Substitutions in a minibinder against a family 15 glycoside hydrolase

The target was a glycoside hydrolase family 15 protein from Gammaproteobacteria, or possibly one domain of it.

Target sequence: MCWAACDRLSKIADSLVLPERSVYWRERADNIRERVLNEAWSEEHGHFTDTLGGHRLDASLLLLADIGIVANDDSRFVRTVEAVGRVLKHGDALYRCIAPDDFGAPETSFTICPFWYIDALAAIGRKDEARELFERILSR

Starting binder sequence: DRLEAFYRESEEIFERASRARSAEDVEEFKREVRDFLDRLLAALGEEDDSFDFDRFRRFFERLLENATDLEAFRLAVAAFHRAVLFLYRIFNQ

Co-folded model of the target and the binder:
Amino acid sequence: MCWAACDRLSKIADSLVLPERSVYWRERADNIRERVLNEAWSEEHGHFTDTLGGHRLDASLLLLADIGIVANDDSRFVRTVEAVGRVLKHGDALYRCIAPDDFGAPETSFTICPFWYIDALAAIGRKDEARELFERILSR
Amino acid sequence: DRLEAFYRESEEIFERASRARSAEDVEEFKREVRDFLDRLLAALGEEDDSFDFDRFRRFFERLLENATDLEAFRLAVAAFHRAVLFLYRIFNQ
């Protein structure tokens, strides 16, 4: 992820006391973040999208707050987490995305996605729901 | 913070597991993950008994046992890593 790389390089430059390098990477990270927040948000659909200027929902969007590009309480992230739960969650299973060619064996290929969702629920403050789902998944 | 240290360790294990190339690599990482699980649950079991840590252990032990190829193993470690992050969030706040 380009933002994460620039953010890390800025922090490394800080720890090495290289302020000109730190500012350089921070400015690049800020530019990328601004583009993501402005261009990957879909007001029409009420969630972030998997591509800039797109409309598709993807379970990987649940990681946006973990990587640090948005705050946990950012209303756009909260709405994205809610949209994922509505569209991609079927029972305790959670699909990576809606794709016409992937009707086959989604449960085995999507093992990680429910854990992304549980973590995102906890991050936005819905810890009781997250824990209940976590314990149900562990029972299987 | 012990939980943060465990989270960082799981991240390192995940990164190394993503680079595994052979069945021998996979078996070595499975042992490493099991050792990590044992240490994590011993530490958490001492501090909090409101969560069923035996169920956590059994689930991930089964997931690792059922991971028969490299992709299944990488997914299992990734799921484990996210589950450790979840425990960190629950028990740190």

All structures here were computed, and every change in binding reflects a model's assessment of the predicted interface rather than a measurement.

The first design made the substitutions F60M/L75V/F86W in the starting binder. F60, in helix 3, had rested on target F115. In helix 4, L75 had grazed target T108, S109 and I112, while F86 lay among target I118, A122, A130, R131 and F134. The design ranked far worse, and the model could not place it reliably. Tryptophan may have been too large for the F86 site, but the three substitutions could not be separated.

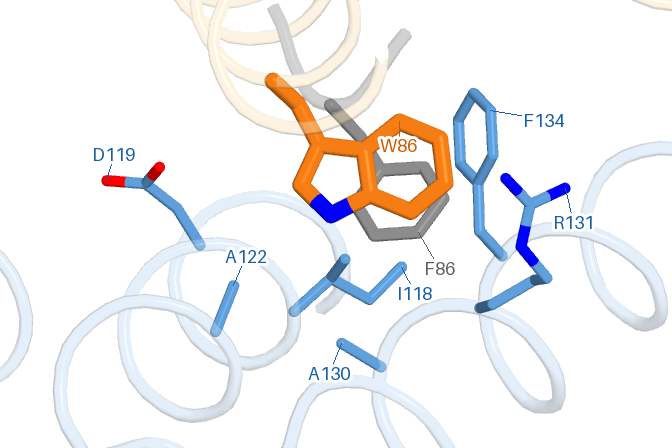
F86W beside target I118, D119, A122, A130, R131 and F134, with the old side chain gray, the new one orange and target residues blue. Throughout, dashed lines are the polar contacts of just the one model drawn; the discussion ignores those that don't recur across predictions.

E12R reversed a charge in binder helix 1, where the glutamate had made no lasting contact with the target. The ranking was essentially unchanged. The arginine also stayed clear of the target, which probably explains the indifference, although the binder's F86 gained a backbone hydrogen bond to target D119. The starting design remained the running best.

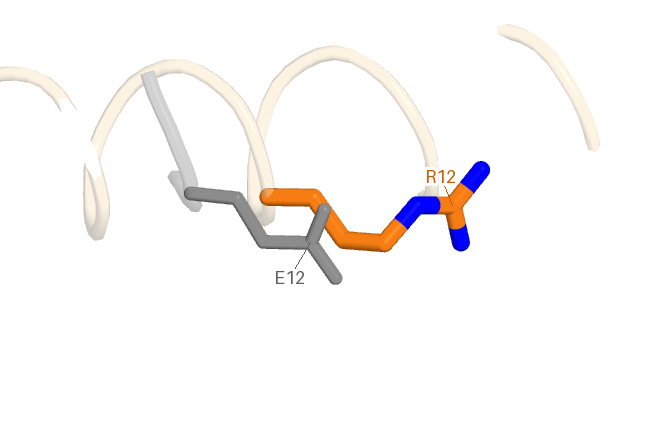
E12R, with no target residue near enough to be drawn.

A83L enlarged a helix 4 alanine that had sat against target F115 and F134. Predicted affinity fell steeply, and no dependable binding mode emerged. A methyl group lets a helix lie close to aromatic rings, and leucine probably needed more room than they allowed.

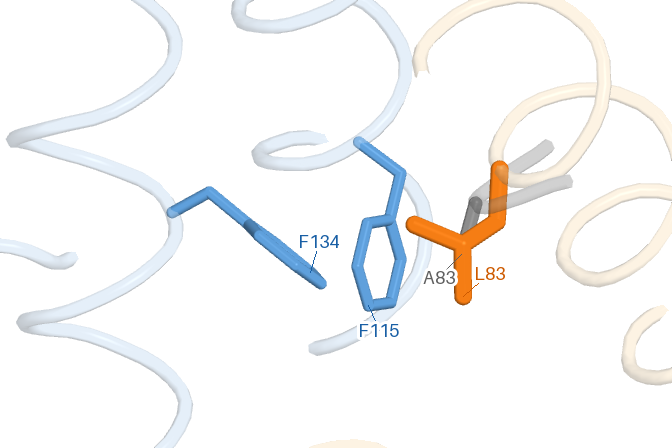
A83L with target F115 and F134.

Next came F51Y/R55Y/L75W/I90D. The binder's F51, in the loop before helix 3, had touched target F134, E135 and L138. R55, in helix 3, had lain against target L138 and S139, hydrogen bonding to the serine. In helix 4, L75 had made only glancing contact and I90 nothing consistent. This combination was predicted to be severely damaging and gave no credible complex. Added bulk or the loss of the flexible, basic R55 could have been responsible.

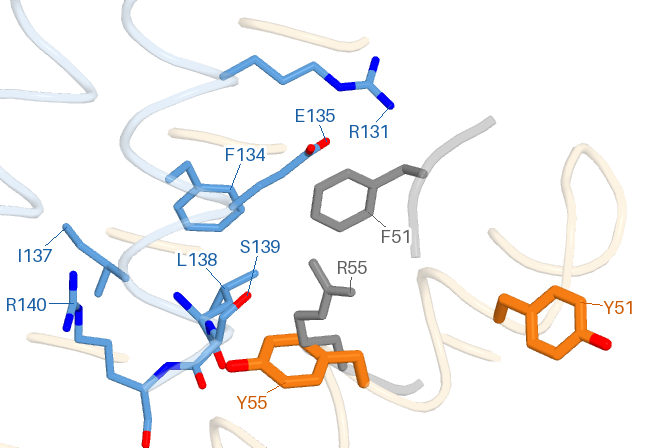
R55Y and F51Y, laid onto the earlier design's pose, near target R131, F134, E135, L138 and S139.

A83Y put an aromatic ring in place of the binder alanine facing target F115 and F134. The design was predicted to bind far more weakly, with its position on the target uncertain. Rings can stack favorably, but taken with the leucine result, this suggested there was simply no space for one.

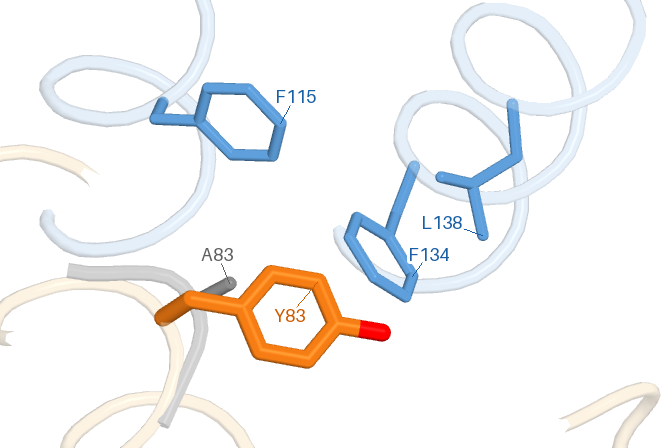
A83Y with target F115, F134 and L138.

F86K replaced the helix 4 phenylalanine surrounded by target I118, A122, A130, R131 and F134. It ranked much worse and found no convincing placement. Lysine would have removed a broad nonpolar surface and brought a positive charge into a largely hydrophobic site beside R131, and both effects were likely costly.

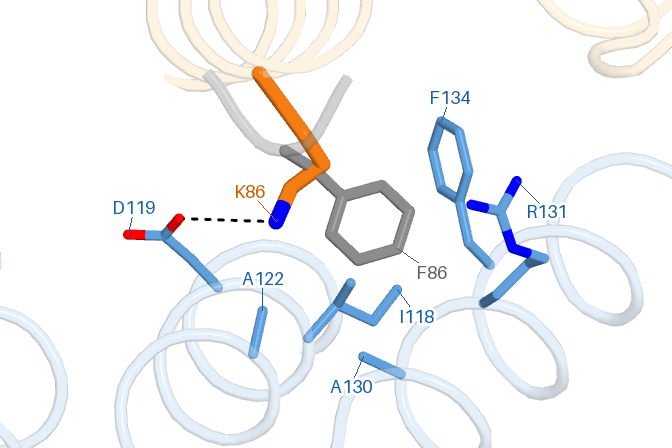
F86K among target I118, D119, A122, A130, R131 and F134.

L85H changed the neighboring helix 4 residue, a leucine that had only brushed target D66 and D119. The substitution was expected to enhance affinity. The histidine hydrogen bonded to both aspartates and packed against D119, so the gain probably came from giving these carboxylates a polar partner. Nearby, the binder's F86 also reached D119, while its R89 gave up a salt bridge with D66 and settled against target A122 and A123. This design became the running best.

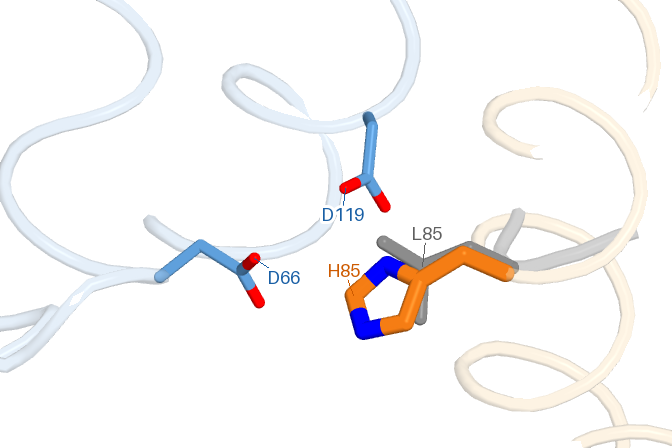
L85H with target D66 and D119.

To that background were added E15I/S50N/H85R. The binder's E15, in helix 1, had been away from the interface, loop residue S50 had hydrogen bonded to target R131, and H85 had engaged the two aspartates. Predicted affinity held about level. I15 made no steady contact, N50 bound R131 through a backbone hydrogen bond, and R85 formed salt bridges with D66 and D119, although the binder's R82 lost packing against target F115 and D119. Arginine therefore seemed a workable alternative to histidine, with no evident advantage in this combination. None of the three was kept.

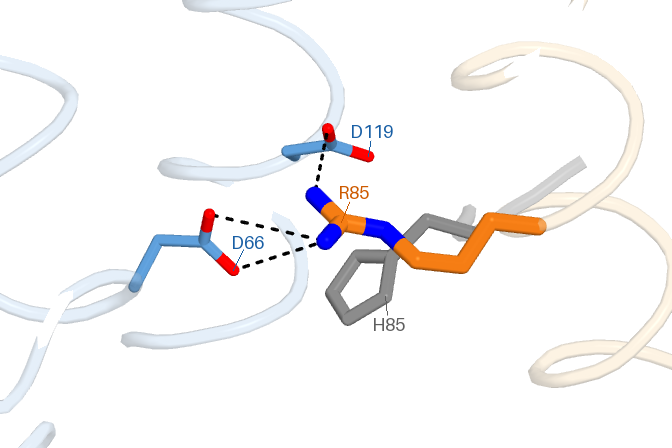
H85R with target D66 and D119.

I90L altered a residue near the end of binder helix 4 that had just skimmed target A122. It was predicted to be tolerated, without clear benefit. The leucine packed against target R131, and a few contacts appeared elsewhere, but the binder's Q93 lost its hydrogen bond to target K127. These peripheral changes may have offset each other, and isoleucine was retained.

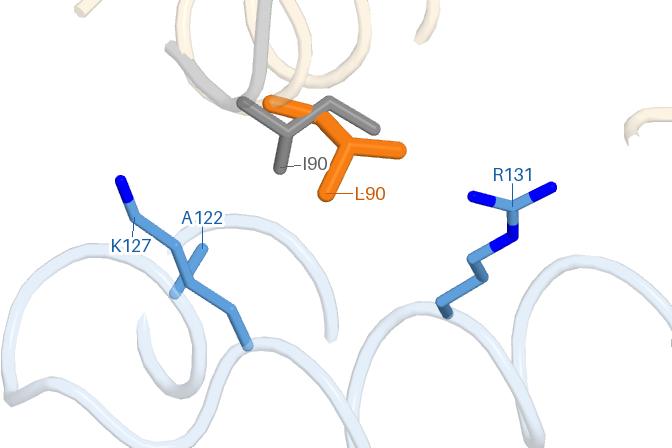
I90L near target A122, K127 and R131.

The following design carried F51I/F59Y/L75T. In the running best, the binder's F51 had contacted target R131, F134 and E135, F59 in helix 3 had covered target F115, I137 and L138, and L75 had leaned on target T108. Predicted affinity rose. I51 kept R131 and F134, Y59 kept the phenylalanine's partners, and T75 touched target T111 as well as T108. Target E135, no longer against residue 51, gained a salt bridge with the binder's R55 and a backbone hydrogen bond with its D52, while binder R62 bonded to the backbone of target R140. The smaller isoleucine may have opened access to E135, though no single substitution could be credited. All three were carried forward.

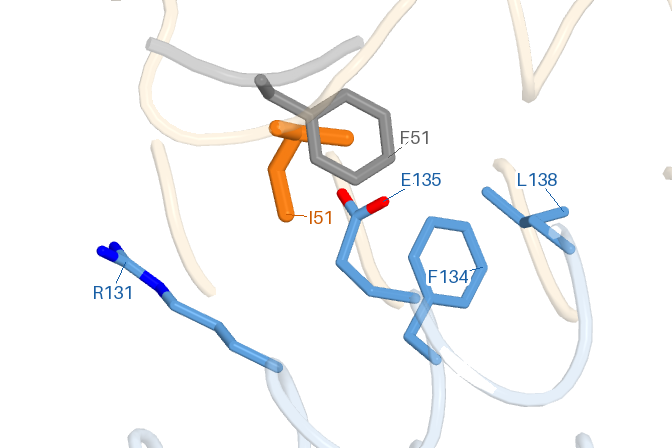
F51I with target R131, F134, E135 and L138.

D1G/F29V/R55K/R89H followed. The binder's N-terminal D1 and its helix 2 residue F29 had no steady target partners. R55 had paired with target E135 and packed on L138 and S139, and R89, in helix 4, had paired with target D119 and lain against A122 and A123. The design ranked better and became the running best. K55 preserved the arginine's contacts and added a hydrogen bond to S139, and binder Q93 came to rest on target K127. G1 and V29 stayed off the target, and H89 lost the contacts R89 had made. Lysine may have fitted its site better, but with several contacts lost, the interface did not fully explain the gain.

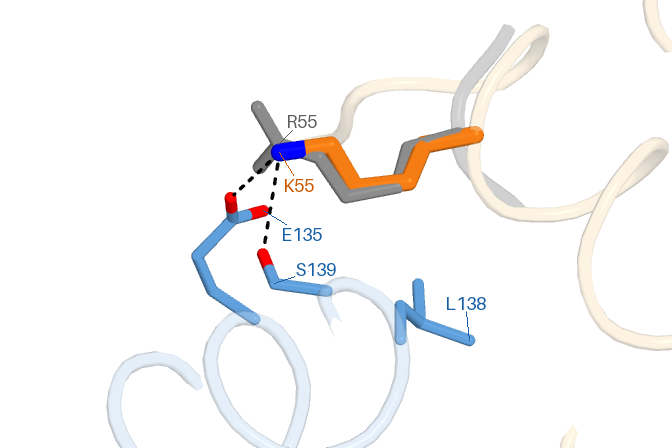
R55K with target E135, L138 and S139.

In I51M/D52K/Y59F/I90Y, the binder's I51 had rested on target F134, its loop neighbor D52 had grazed E135, Y59 had covered F115, I137 and L138, and I90 had brushed A122 and R131. The ranking hardly moved, and the running best stood. M51 drifted out of contact, K52 packed against E135, and Y90 both packed on and hydrogen bonded to R131. Meanwhile binder K55 lost its E135 salt bridge and L138 contact, so gains and losses may have balanced. F59 had the same partners as tyrosine, suggesting that the ring mattered more than the hydroxyl.

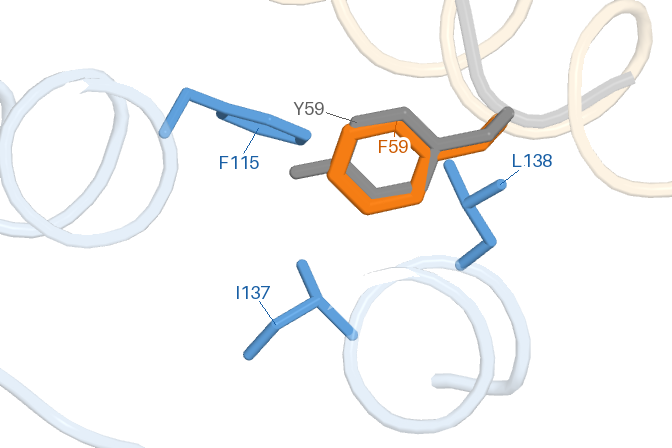
Y59F with target F115, I137 and L138.

Another design combined I51M/F56K/E71D/A79G. The binder's I51 had touched target F134, and F56, in helix 3, had lain across F134 and L138. In helix 4, E71 had contacted target T108 and A79 had contacted F115. These substitutions were expected to reduce affinity sharply. M51 and D71 made no steady contact, and G79 only skimmed I112 and F115. K56 still lay on F134 and L138 and formed a salt bridge with E135, while binder K55 lost that bridge along with its L138 contact and S139 hydrogen bond. Since M51 had appeared in a tolerated design, likelier causes were the loss of the F56 ring and a glycine that reduced packing and could loosen the helix.

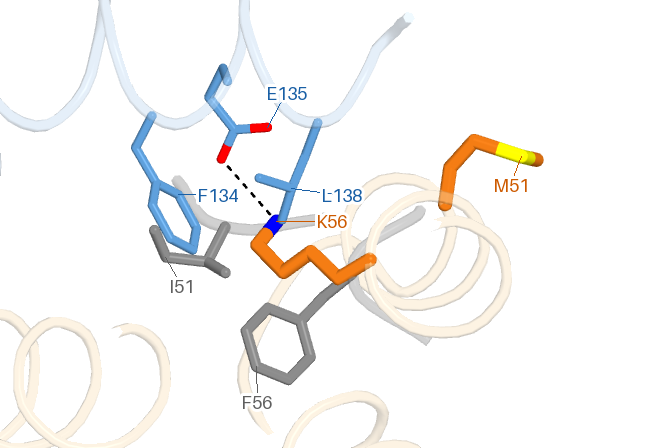
F56K and I51M with target F134, E135 and L138.

K55W/F56Y/R62H/A78M fell mainly on binder helix 3. K55 had engaged target E135, L138 and S139, F56 had packed against F134 and L138, and R62 had bonded to the backbone of R140. A78, in helix 4, had been at the edge of contact with target I112. The design was predicted to bind much more weakly, and the model settled on no trustworthy arrangement. Crowding and lost polar contacts were both plausible, but the cause could not be localized.

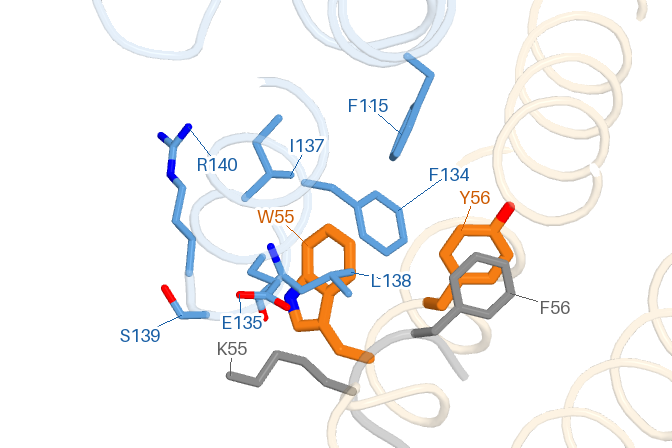
K55W and F56Y near target F115, F134, E135, L138 and S139.

I51F/K55Y/F60M/A79L changed the binder's I51, which had touched target F134, its K55, which had bound E135 and S139, and its F60 and A79, both of which had met F115. Predicted affinity dropped a long way, leaving no well-defined complex. Phenylalanine at 51 had been accommodated in earlier designs, so suspicion fell on the others. Leucine at 79 may have crowded F115, as was inferred at 83, and both F60M and tyrosine at 55 had featured in other poorly ranked combinations.

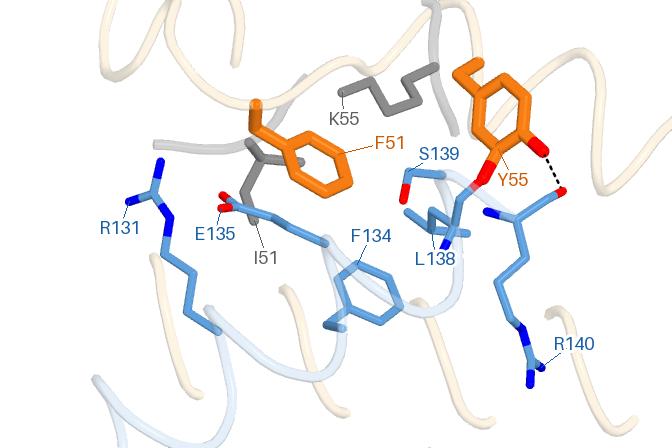
K55Y and I51F near target R131, F134, E135, L138 and S139.

K55E/E71Q/T75Q/L87Q reversed the charge of the binder lysine paired with target E135 and changed three helix 4 residues. E71 had touched target T108, T75 had packed on T108, T111 and I112, and L87 had met F134. The design ranked far worse. E55 kept only a contact with S139, Q71 lost the target, and Q75 merely grazed T108, S109 and T111. Q87 stayed against F134, but now with a polar amide. Repulsion between E55 and E135, together with poorer packing along helix 4, offered a likely explanation.

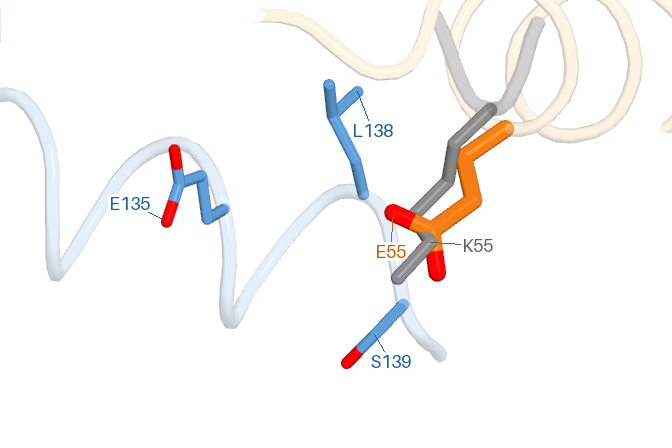
K55E with target E135, L138 and S139.

The best design overall was thus the starting binder with D1G/F29V/F51I/R55K/F59Y/L75T/L85H/R89H. It ranked far better than the start, and its interface was predicted with confidence.

Final binder sequence: GRLEAFYRESEEIFERASRARSAEDVEEVKREVRDFLDRLLAALGEEDDSIDFDKFRRYFERLLENATDLEAFRTAVAAFHRAVHFLYHIFNQ

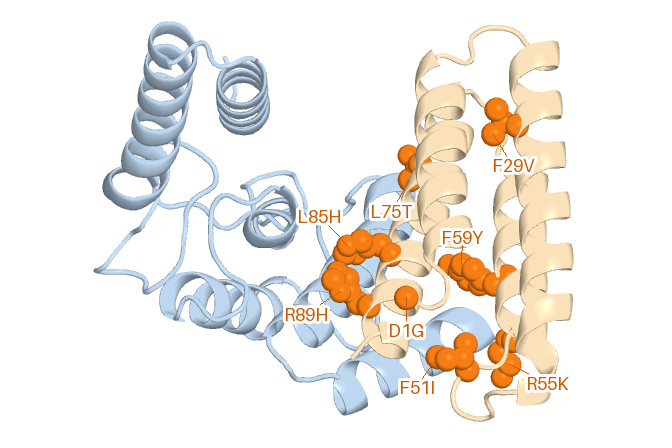
The final complex, with the target pale blue, the binder pale orange and side chains that differ from the start shown as orange spheres.

The predictions favor a binder that lays helices 3 and 4 closely over the target's hydrophobic patch around F115, F134 and L138. The best design covered it with aromatic rings at binder positions 56, 59, 60 and 86, supported by I51 and L87, and either phenylalanine or tyrosine served at 59. Single substitutions argued most clearly for keeping alanine at 83 and keeping a positive charge out of 86. Evidence from combinations also favored alanine at 79 and a compact threonine at 75, facing target T108, T111 and I112.

Around that patch, the predictions favor hydrogen bond donors and basic side chains facing the target's acids: binder R82 and histidine or arginine at 85 for D66 and D119, and lysine or arginine at 55 for E135 and S139. They disfavor bulk at the close-packed alanines and, less certainly because other substitutions came along, polar replacements at 56 and 87 and aromatic or acidic residues at 55.